Client: The target is ribosomal protein L39E from Negativicoccus succinicivorans.

Target sequence: MAGNRDLIDGVSAALYNAFGVPVYTDFQRQNAIFPCFFIERITHGEEQELDRRYWRTNHFDIHYFATRDGVDIDTLELTDIADTMTLVLEYIDVGGALVRGERMEWRETDGVLHFYISYDFHIMRPREKVENMQTLDAKGRVNDGNKEN

Starting minibinder sequence: NNKKFLRVKVEVSSADDVTSYLEENGLEYEVISENRLIASVKKDKLWRKAAFIVMRILKRYGVEDFKVSVENEEGESRRFQVKDGILGFLPN

In silico complex, binder last:
């Protein structure tokens, strides 16, 4: 089953493979190299759908910093980056499985691009006790086979 | 030799089928063969973006299978594939 680290790793790998710039998950401006990305997961949720089936939601605010201080940015640079991100993040590899990004939107604030995206998936919580032949549960599964970037 | 542009190599099932898409988006191109063309894209410090400009055009017009490569002035290159509409990264 894909975990939170697998999601963050998948987003990070997609961005790095596409853009070739640093991707931070722990951002310290004084140490950062620009341009760069910063991945922030702003919320996650879980709702029961039916019985042991749950729906997990994960919302990200991915920051793109063109420059250290947010100035000297070409008029369309942030728009171009956002347009590219929609292709880059549409499908990512999370623990060996493709997960589709949804509800993409973006805005710029003080020279920083904020790109919002959600990655949602179903999980099955395990039964506490013995299965039977007719209703053998499939636990929430991750395709095994981590990919190194 | 042109300092303002990068050459983006494109492989598609039919080069002639996609040239109008590039023209409508203001890109100059050269058809190399039945399934290969080169698009010229304005340089950016993030040189890999040139590939994505071409790829987004092709996807917008419904092309679901293609490969794109781009090389910077230092000889570094990156290859991308869209198969069944899904982006992947190819080894060099």
């Amino acid at each position: 089953m894909a975990g939170n680290r697998d999601l963050i790793d998948g987003v990070s790998a997609a961005l790095y493979n596409a853009f070739g710039v640093p991707v931070y998950t722990d951002f310290q401006r004084q140490n950062a190299i620009f341009p760069c990305f910063f991945i922030e997961r702003i919320t996650h949720g879980e709702e029961q759908e039916l019985d042991r089936r749950y729906w997990r939601t994960n919302h990200f605010d991915i920051h793109y910093f063109a420059t250290r201080d947010g100035v000297d940015i070409d008029t369309l640079e942030l728009t171009d980056i956002a347009d590219t991100m929609t292709l880059v993040l549409e499908y990512i590899d999370v623990g060996g499985a493709l997960v589709r990004g949804e509800r993409m939107e973006w805005r710029e604030t003080d020279g920083v691009l904020h790109f919002y995206i959600s990655y949602d998936f179903h999980i099955m919580r395990p039964r506490e006790k013995v299965e039977n032949m007719q209703t053998l549960d499939a636990k929430g599964r991750v395709n095994d086979g981590n990919k190194e970037n | 030799n042109n300092k303002k542009f990068l050459r983006v190599k494109v492989e598609v099932s039919s080069a002639d089928d996609v040239t109008s898409y590039l023209e409508e988006n203001g890109l100059e191109y050269e058809v190399i063969s039945e399934n290969r063309l080169i698009a010229s894209v304005k340089k950016d410090k993030l040189w890999r973006k040139a590939a994505f400009i071409v790829m987004r055009i092709l996807k917008r017009y419904g092309v679901e299978d293609f490969k794109v490569s781009v090389e910077n002035e230092e000889g570094e290159s990156r290859r991308f594939q869209v198969k069944d509409g899904i982006l992947g990264f190819l080894p060099n």

Consultant: The structures and the effects of every mutation are computed predictions, not measurements.

Client: In the first trial, how would binder mutations Arg56 to His and Phe89 to Tyr change the interaction? Arg56, in helix 2, forms a salt bridge with target Asp83, while Phe89, in strand 6, rests against target Asn17 and Ala18.

Consultant: They would greatly weaken predicted binding. No reliable bound arrangement emerges. Histidine is shorter and mostly uncharged, so it may forfeit the salt bridge, though the tyrosine could share the blame.

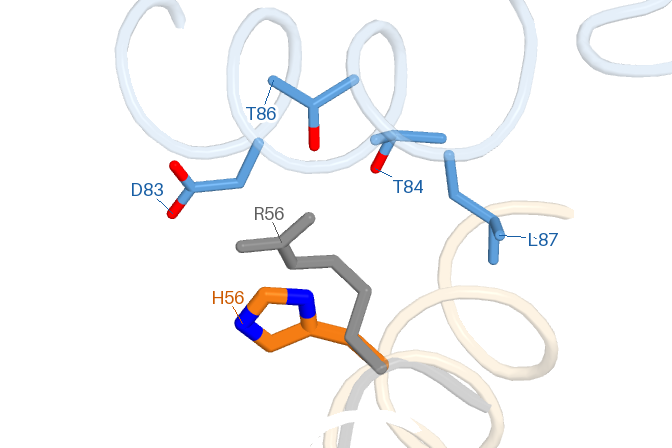
Binder Arg56 to His, overlaid on the earlier pose near target Asp83 and Leu87, with the old side chain gray, the new one orange and target residues blue. Dashes in these pictures mark polar contacts in a single prediction; the discussion ignores those that don't recur across predictions.

Client: What would you expect from Arg48 to Leu, Ile86 to Met and Phe89 to Leu? Arg48, in helix 2, touches target Phe19 and hydrogen-bonds to the target's Asn17 backbone. Ile86, in strand 6, meets target Tyr91 and Leu98, and Phe89 meets target Asn17 and Ala18.

Consultant: Weaker binding is expected. The binder docks differently: Leu48 still touches target Phe19, Met86 has no lasting partner, and Leu89 moves to target Leu87. Losing the hydrogen bond may matter, but the three effects cannot be separated.

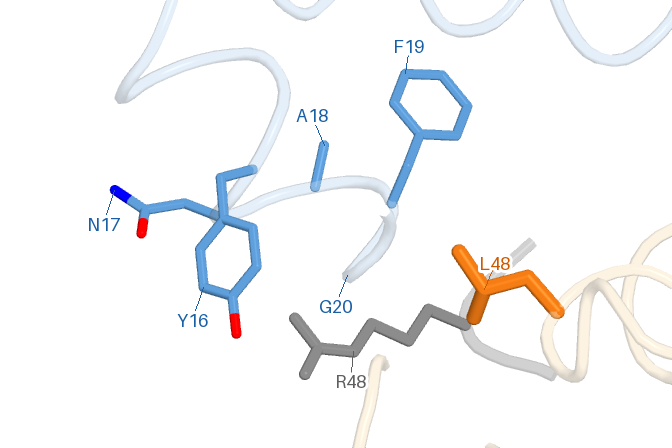
Binder Arg48 to Leu, beside target Asn17, Ala18 and Phe19.

Client: With Ile86 to Leu alone, at the contact with target Tyr91 and Leu98, is predicted binding weaker than for the current lead, or stronger?

Consultant: It is predicted to be weaker. Leu86 keeps target Tyr91 but loses Leu98. The two side chains are the same size, so isoleucine's branching probably fits this hydrophobic patch better, and it also suits a strand.

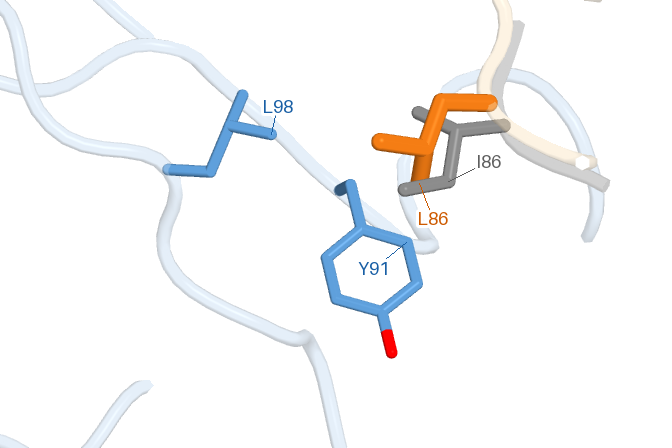
Binder Ile86 to Leu, with target Tyr91 and Leu98.

Client: Is a variant with Asp16 to Arg and Arg78 to Leu expected to gain or lose affinity? Asp16, in helix 1, has no consistent target contact, and Arg78, in strand 5, grazes target Asn17.

Consultant: It is predicted to gain affinity, and becomes the current lead. Arg16 also lacks a consistent partner, and Leu78 only brushes target Asn17 and Ala18. Elsewhere, binder Met55 takes over from Phe52 on target Leu87, binder Leu46 leaves target Tyr64, and binder Arg48 loses its bond to target Asn17. These contacts do not clearly explain the gain.

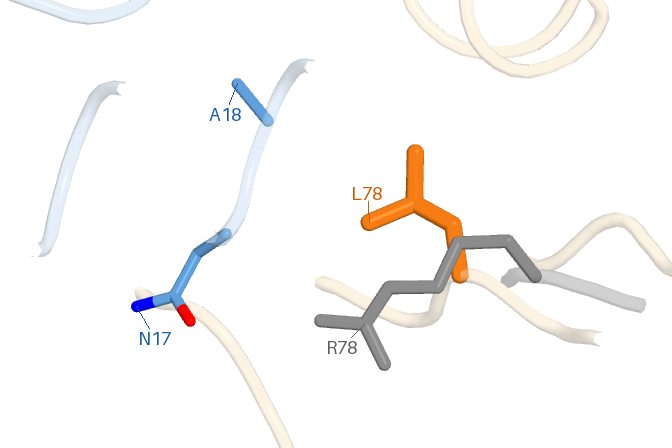
Binder Arg78 to Leu, near target Asn17 and Ala18.

Client: Is Arg48 to Phe neutral for predicted binding? The arginine now lies against target Ala18, Phe19 and Gly20, hydrogen-bonding to the Phe19 backbone.

Consultant: No, it is predicted to be highly detrimental. The binder finds no dependable placement. A rigid phenyl ring cannot donate a hydrogen bond, which probably matters at this end of the target helix.

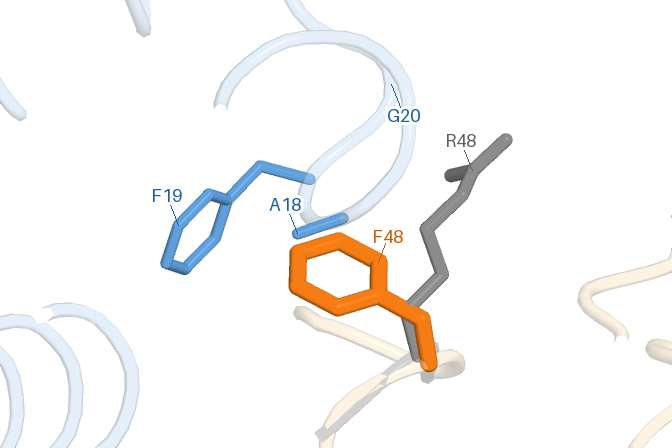
Binder Arg48 to Phe, overlaid on the earlier pose beside target Ala18, Phe19 and Gly20.

Client: How would Lys67 to Tyr and Ile86 to Tyr change the interaction? Lys67, in strand 4, has no regular target partner, while Ile86 sits against target Tyr91 and Leu98.

Consultant: They would sharply weaken modelled binding. Tyr67 makes no lasting contact, and Tyr86 meets target Gly96 instead. The binder shifts, its Arg48 slipping off target Phe19 and Gly20 and its Lys49 losing a salt bridge to target Asp80. Tyrosine may be too bulky at 86, although this trial does not isolate it.

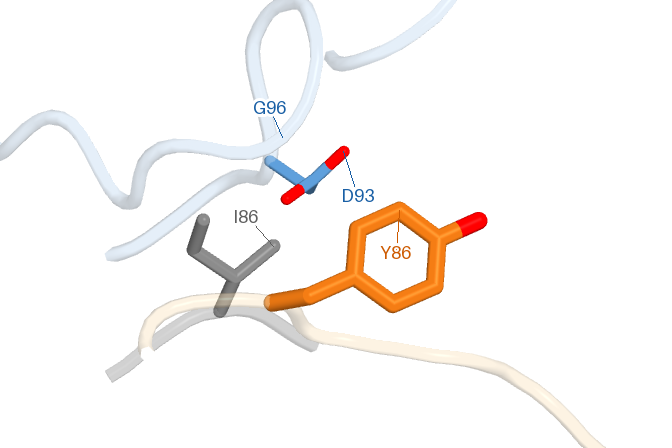
Binder Ile86 to Tyr near target Asp93 and Gly96, with the old binder overlaid on the new pose.

Client: What would you expect from Arg48 to Tyr, replacing the side chain that spans target Ala18 to Gly20 and bonds to the backbone there?

Consultant: Much weaker binding is predicted, with no convincing complex. Tyrosine can donate a hydrogen bond yet fares like phenylalanine, suggesting that arginine's flexible reach or charge also counts.

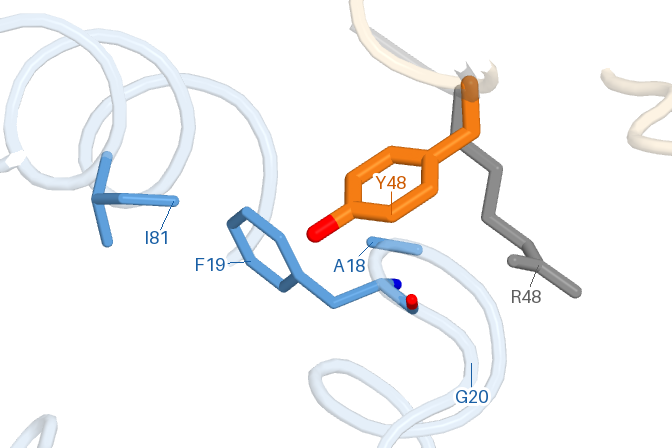
Binder Arg48 to Tyr, overlaid on the earlier pose with target Ala18, Phe19, Gly20 and Ile81.

Client: With Met55 to Arg, Lys59 to Tyr and Asp65 to Trp, is modelled binding weaker than for the current lead, or stronger? In helix 2, Met55 touches target Leu87 and Lys59 pairs with target Glu90. Asp65, in strand 4, has no stable target contact.

Consultant: Modelled binding is weaker. The binder sits differently, with Arg55 forming a salt bridge to target Asp80 and neither aromatic residue holding a contact. The new bridge may not make up for losing both a hydrophobic contact and the old charge pair.

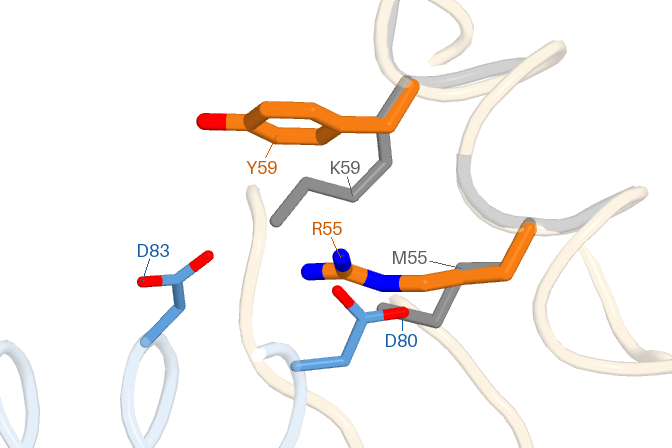
Binder Met55 to Arg and Lys59 to Tyr near target Asp80 and Asp83, with the old binder overlaid on the new pose.

Client: Assess whether the Lys49 to Leu variant is predicted to gain or lose affinity. This helix 2 lysine forms a salt bridge with target Asp80.

Consultant: It is expected to gain affinity, and is carried forward as the current lead. Leu49 nestles against target Phe19, Ile81 and Thr84, and binder Leu46 regains target Tyr64. Covering that largely nonpolar patch is probably worth more than a salt bridge that must compete with water.

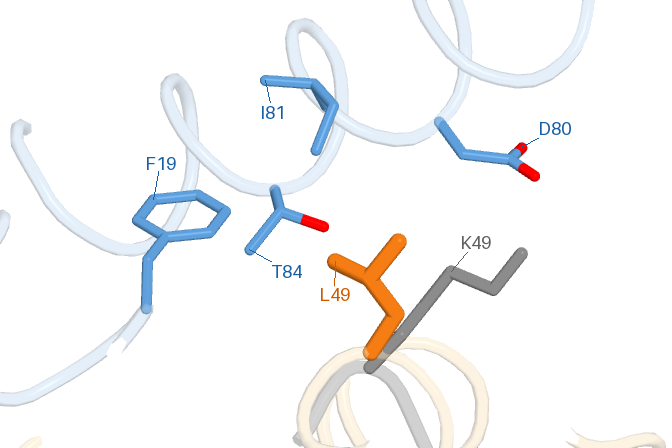
Binder Lys49 to Leu, with target Phe19, Asp80, Ile81 and Thr84.

Client: Is Arg56 to Tyr a neutral change? In the current lead, Arg56 lies along target Asp83 and Leu87.

Consultant: No, it severely harms predicted binding. The docking becomes uncertain. With target Asp80 and Asp83 nearby, a flexible, positive side chain plausibly suits this acidic surface far better than a neutral ring.

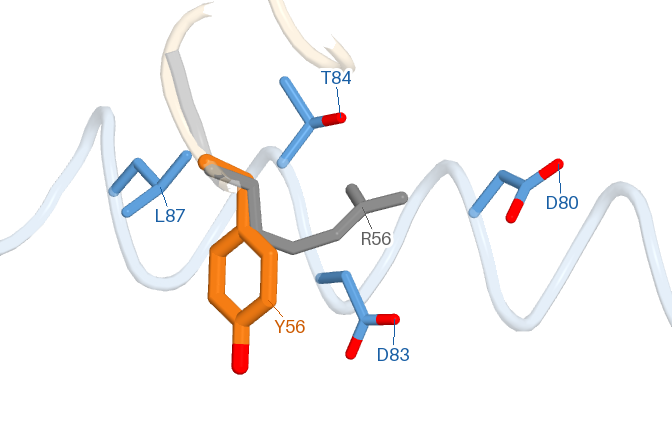
Binder Arg56 to Tyr, overlaid on the earlier pose with target Asp80, Asp83, Thr84 and Leu87.

Client: How would Leu49 to Met and Met55 to Trp change the interaction? Leu49 covers target Phe19, Ile81 and Thr84, and Met55 touches target Leu87.

Consultant: They likely wouldn't change it, according to the prediction, so the current lead stays. Met49 keeps the same partners and adds target Asp80, while binder Trp55 and Lys59 both touch target Leu87. Both replacements seem to preserve the hydrophobic packing, though opposing effects could be cancelling.

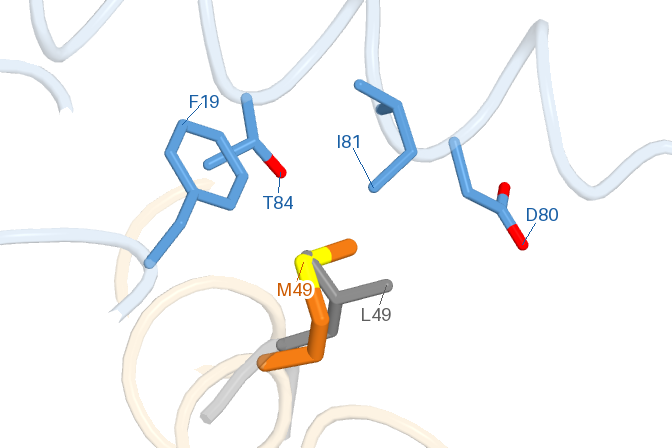
Binder Leu49 to Met, among target Phe19, Asp80, Ile81 and Thr84.

Client: What would you expect from Arg48 to Leu, Phe52 to Leu and Met55 to Phe? Along helix 2, Arg48 bonds to the target's Phe19 backbone, Phe52 contacts target Ala18, Thr84 and Val88, and Met55 meets target Leu87.

Consultant: Far weaker binding is expected, with no trustworthy pose. Phe52 bridges two target helices, and leucine may be too small for that role. Arginine's hydrogen-bonding group disappears too, so no single mutation can be blamed.

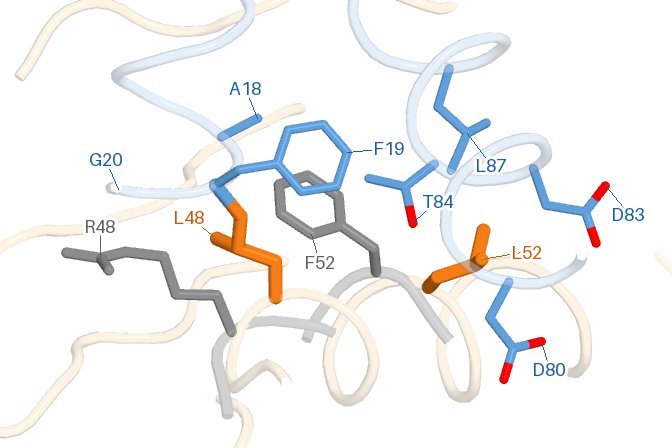
Binder Phe52 to Leu and Arg48 to Leu, with target Ala18, Phe19, Thr84 and Leu87.

Client: Would binder Lys59 to Tyr, Leu87 to Phe and Phe89 to Leu leave predicted binding weaker than for the current lead, or stronger? Lys59 pairs with target Glu90. In strand 6, the binder's own Leu87 touches target Val88, and Phe89 touches target Asn17 and Ala18.

Consultant: Weaker, as modelled. Binder Phe87 and Leu89 keep those partners, while Tyr59 trades the salt bridge for contact with target Leu87. Despite some new contacts along helix 2, binder Leu49 loses target Phe19 and Thr84. Either the missing charge pair or that loosened packing could contribute.

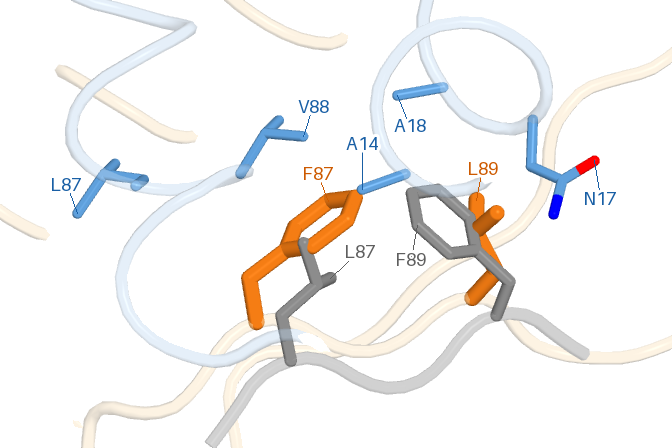
Binder Phe89 to Leu and Leu87 to Phe, near target Asn17, Ala18 and Val88.

Client: Is the variant with Met55 to Ile, at the contact with target Leu87, expected to gain or lose affinity?

Consultant: It is predicted to lose a great deal. Ile55 only skims target Leu87, which binder Lys59 and Leu87 now touch. The salt bridge to target Glu90 goes, as do contacts with target Tyr64 and Leu98. Isoleucine is shorter and branches near the backbone, so it may lack the reach that methionine and tryptophan offer.

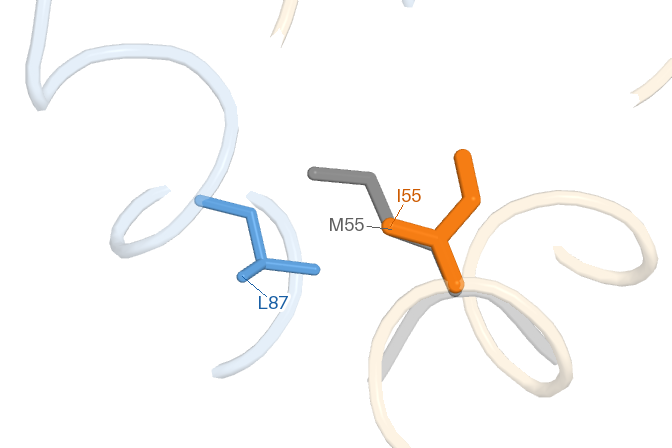
Binder Met55 to Ile, beside target Leu87.

Client: Are Arg48 to Tyr, Phe52 to Leu and Lys59 to Gln neutral together? Arg48 holds the target's Phe19 backbone, Phe52 sits on target Ala18, Thr84 and Val88, and Lys59 pairs with target Glu90.

Consultant: No, computed binding is much poorer, and no clear docking emerges. Tyrosine at 48 is very damaging alone in an earlier trial and could be enough here, which leaves the other two effects unknown.

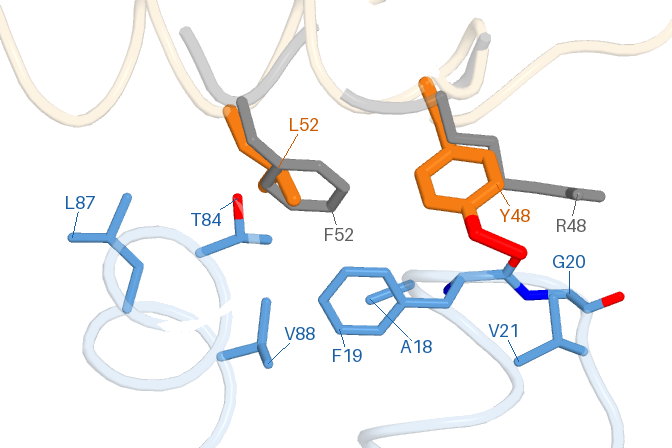
Binder Arg48 to Tyr and Phe52 to Leu, with target Ala18, Phe19, Thr84 and Val88.

Client: How would Arg56 to Met and Phe89 to Gln change the interaction? Arg56 contacts target Asp83 and Leu87, and Phe89 covers target Asn17 and Ala18.

Consultant: They would weaken it greatly in the prediction. Met56 still touches target Asp83, Gln89 hydrogen-bonds to target Asn17, and binder Lys43 pairs with target Asp80, but contacts with target Tyr64 and Leu98 vanish. The new polar links apparently cannot offset removing a positive charge and an aromatic face.

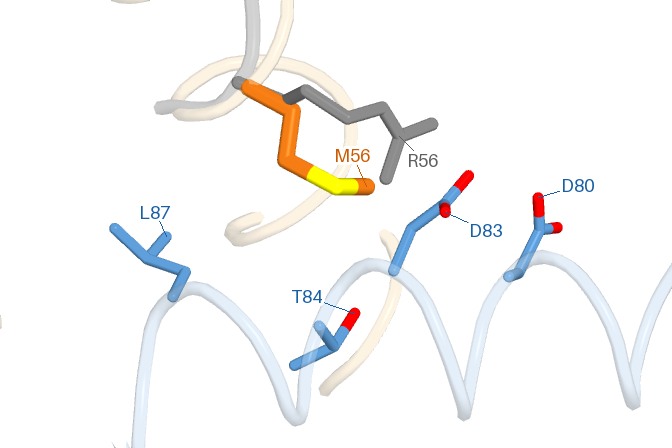
Binder Arg56 to Met, with target Asp80, Asp83, Thr84 and Leu87.

Client: What would you expect from Asp44 to Tyr, Leu78 to Arg and Val82 to Leu? Asp44, in a loop, sits near the similarly charged target Asp80. In strand 5, Leu78 brushes target Asn17 and Ala18, and Val82 has no persistent target contact.

Consultant: Stronger binding is expected, making this the current lead. Tyr44 lies against target Glu77 and Asp80, hydrogen-bonding to the latter. Arg78 has no lasting partner, and Leu82 grazes target Leu87, which binder Met55 leaves. Binder Lys45 and Leu46 gain backbone hydrogen bonds to target Glu77, and Leu46 reaches target Pro35. Relieving charge repulsion may let the loop settle, though Tyr44 is never tried alone.

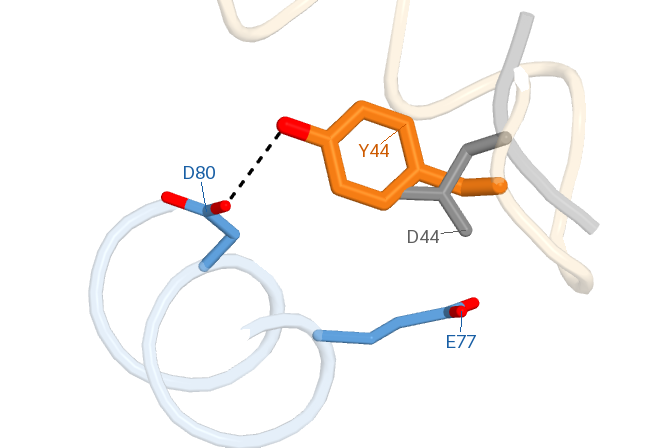
Binder Asp44 to Tyr, with target Glu77 and Asp80.

Client: Which design is best overall?

Consultant: That last variant, which is predicted to bind far better than the start. It carries Asp16 to Arg, Asp44 to Tyr, Lys49 to Leu and Val82 to Leu, with position 78 back to arginine.

Its sequence: NNKKFLRVKVEVSSARDVTSYLEENGLEYEVISENRLIASVKKYKLWRLAAFIVMRILKRYGVEDFKVSVENEEGESRRFQLKDGILGFLPN

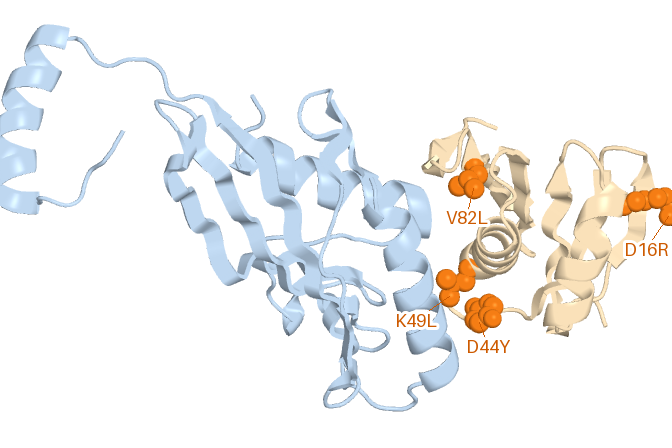
The whole final complex, with the target pale blue, the binder pale orange and side chains that differ from the start as orange spheres.

Client: What does this target want from a binder?

Consultant: The predictions favor a hydrophobic center on binder helix 2, with leucine or perhaps methionine at 49 against target Ile81 and Thr84, and phenylalanine at 52 across target Ala18, Thr84 and Val88. Long, positive side chains flank it: Arg48 for the target backbone around Asn17 and Phe19, Arg56 for target Asp80 and Asp83, and Lys59 for target Glu90.

Binder Ile86, Leu87 and Phe89 extend the nonpolar surface to target Tyr91, Val88 and Ala18 respectively, while binder Tyr44 and Leu46 seat the loop around target Glu77. Support for positions 44, 52, 59, 87 and 89 is less direct, since they change only in combinations.

The predictions argue against aromatic rings at 48 or 56, isoleucine at 55 and even a conservative leucine at 86. They also disfavor lysine over the nonpolar patch at 49 and, probably, a negative charge at 44 facing the target's acidic helix.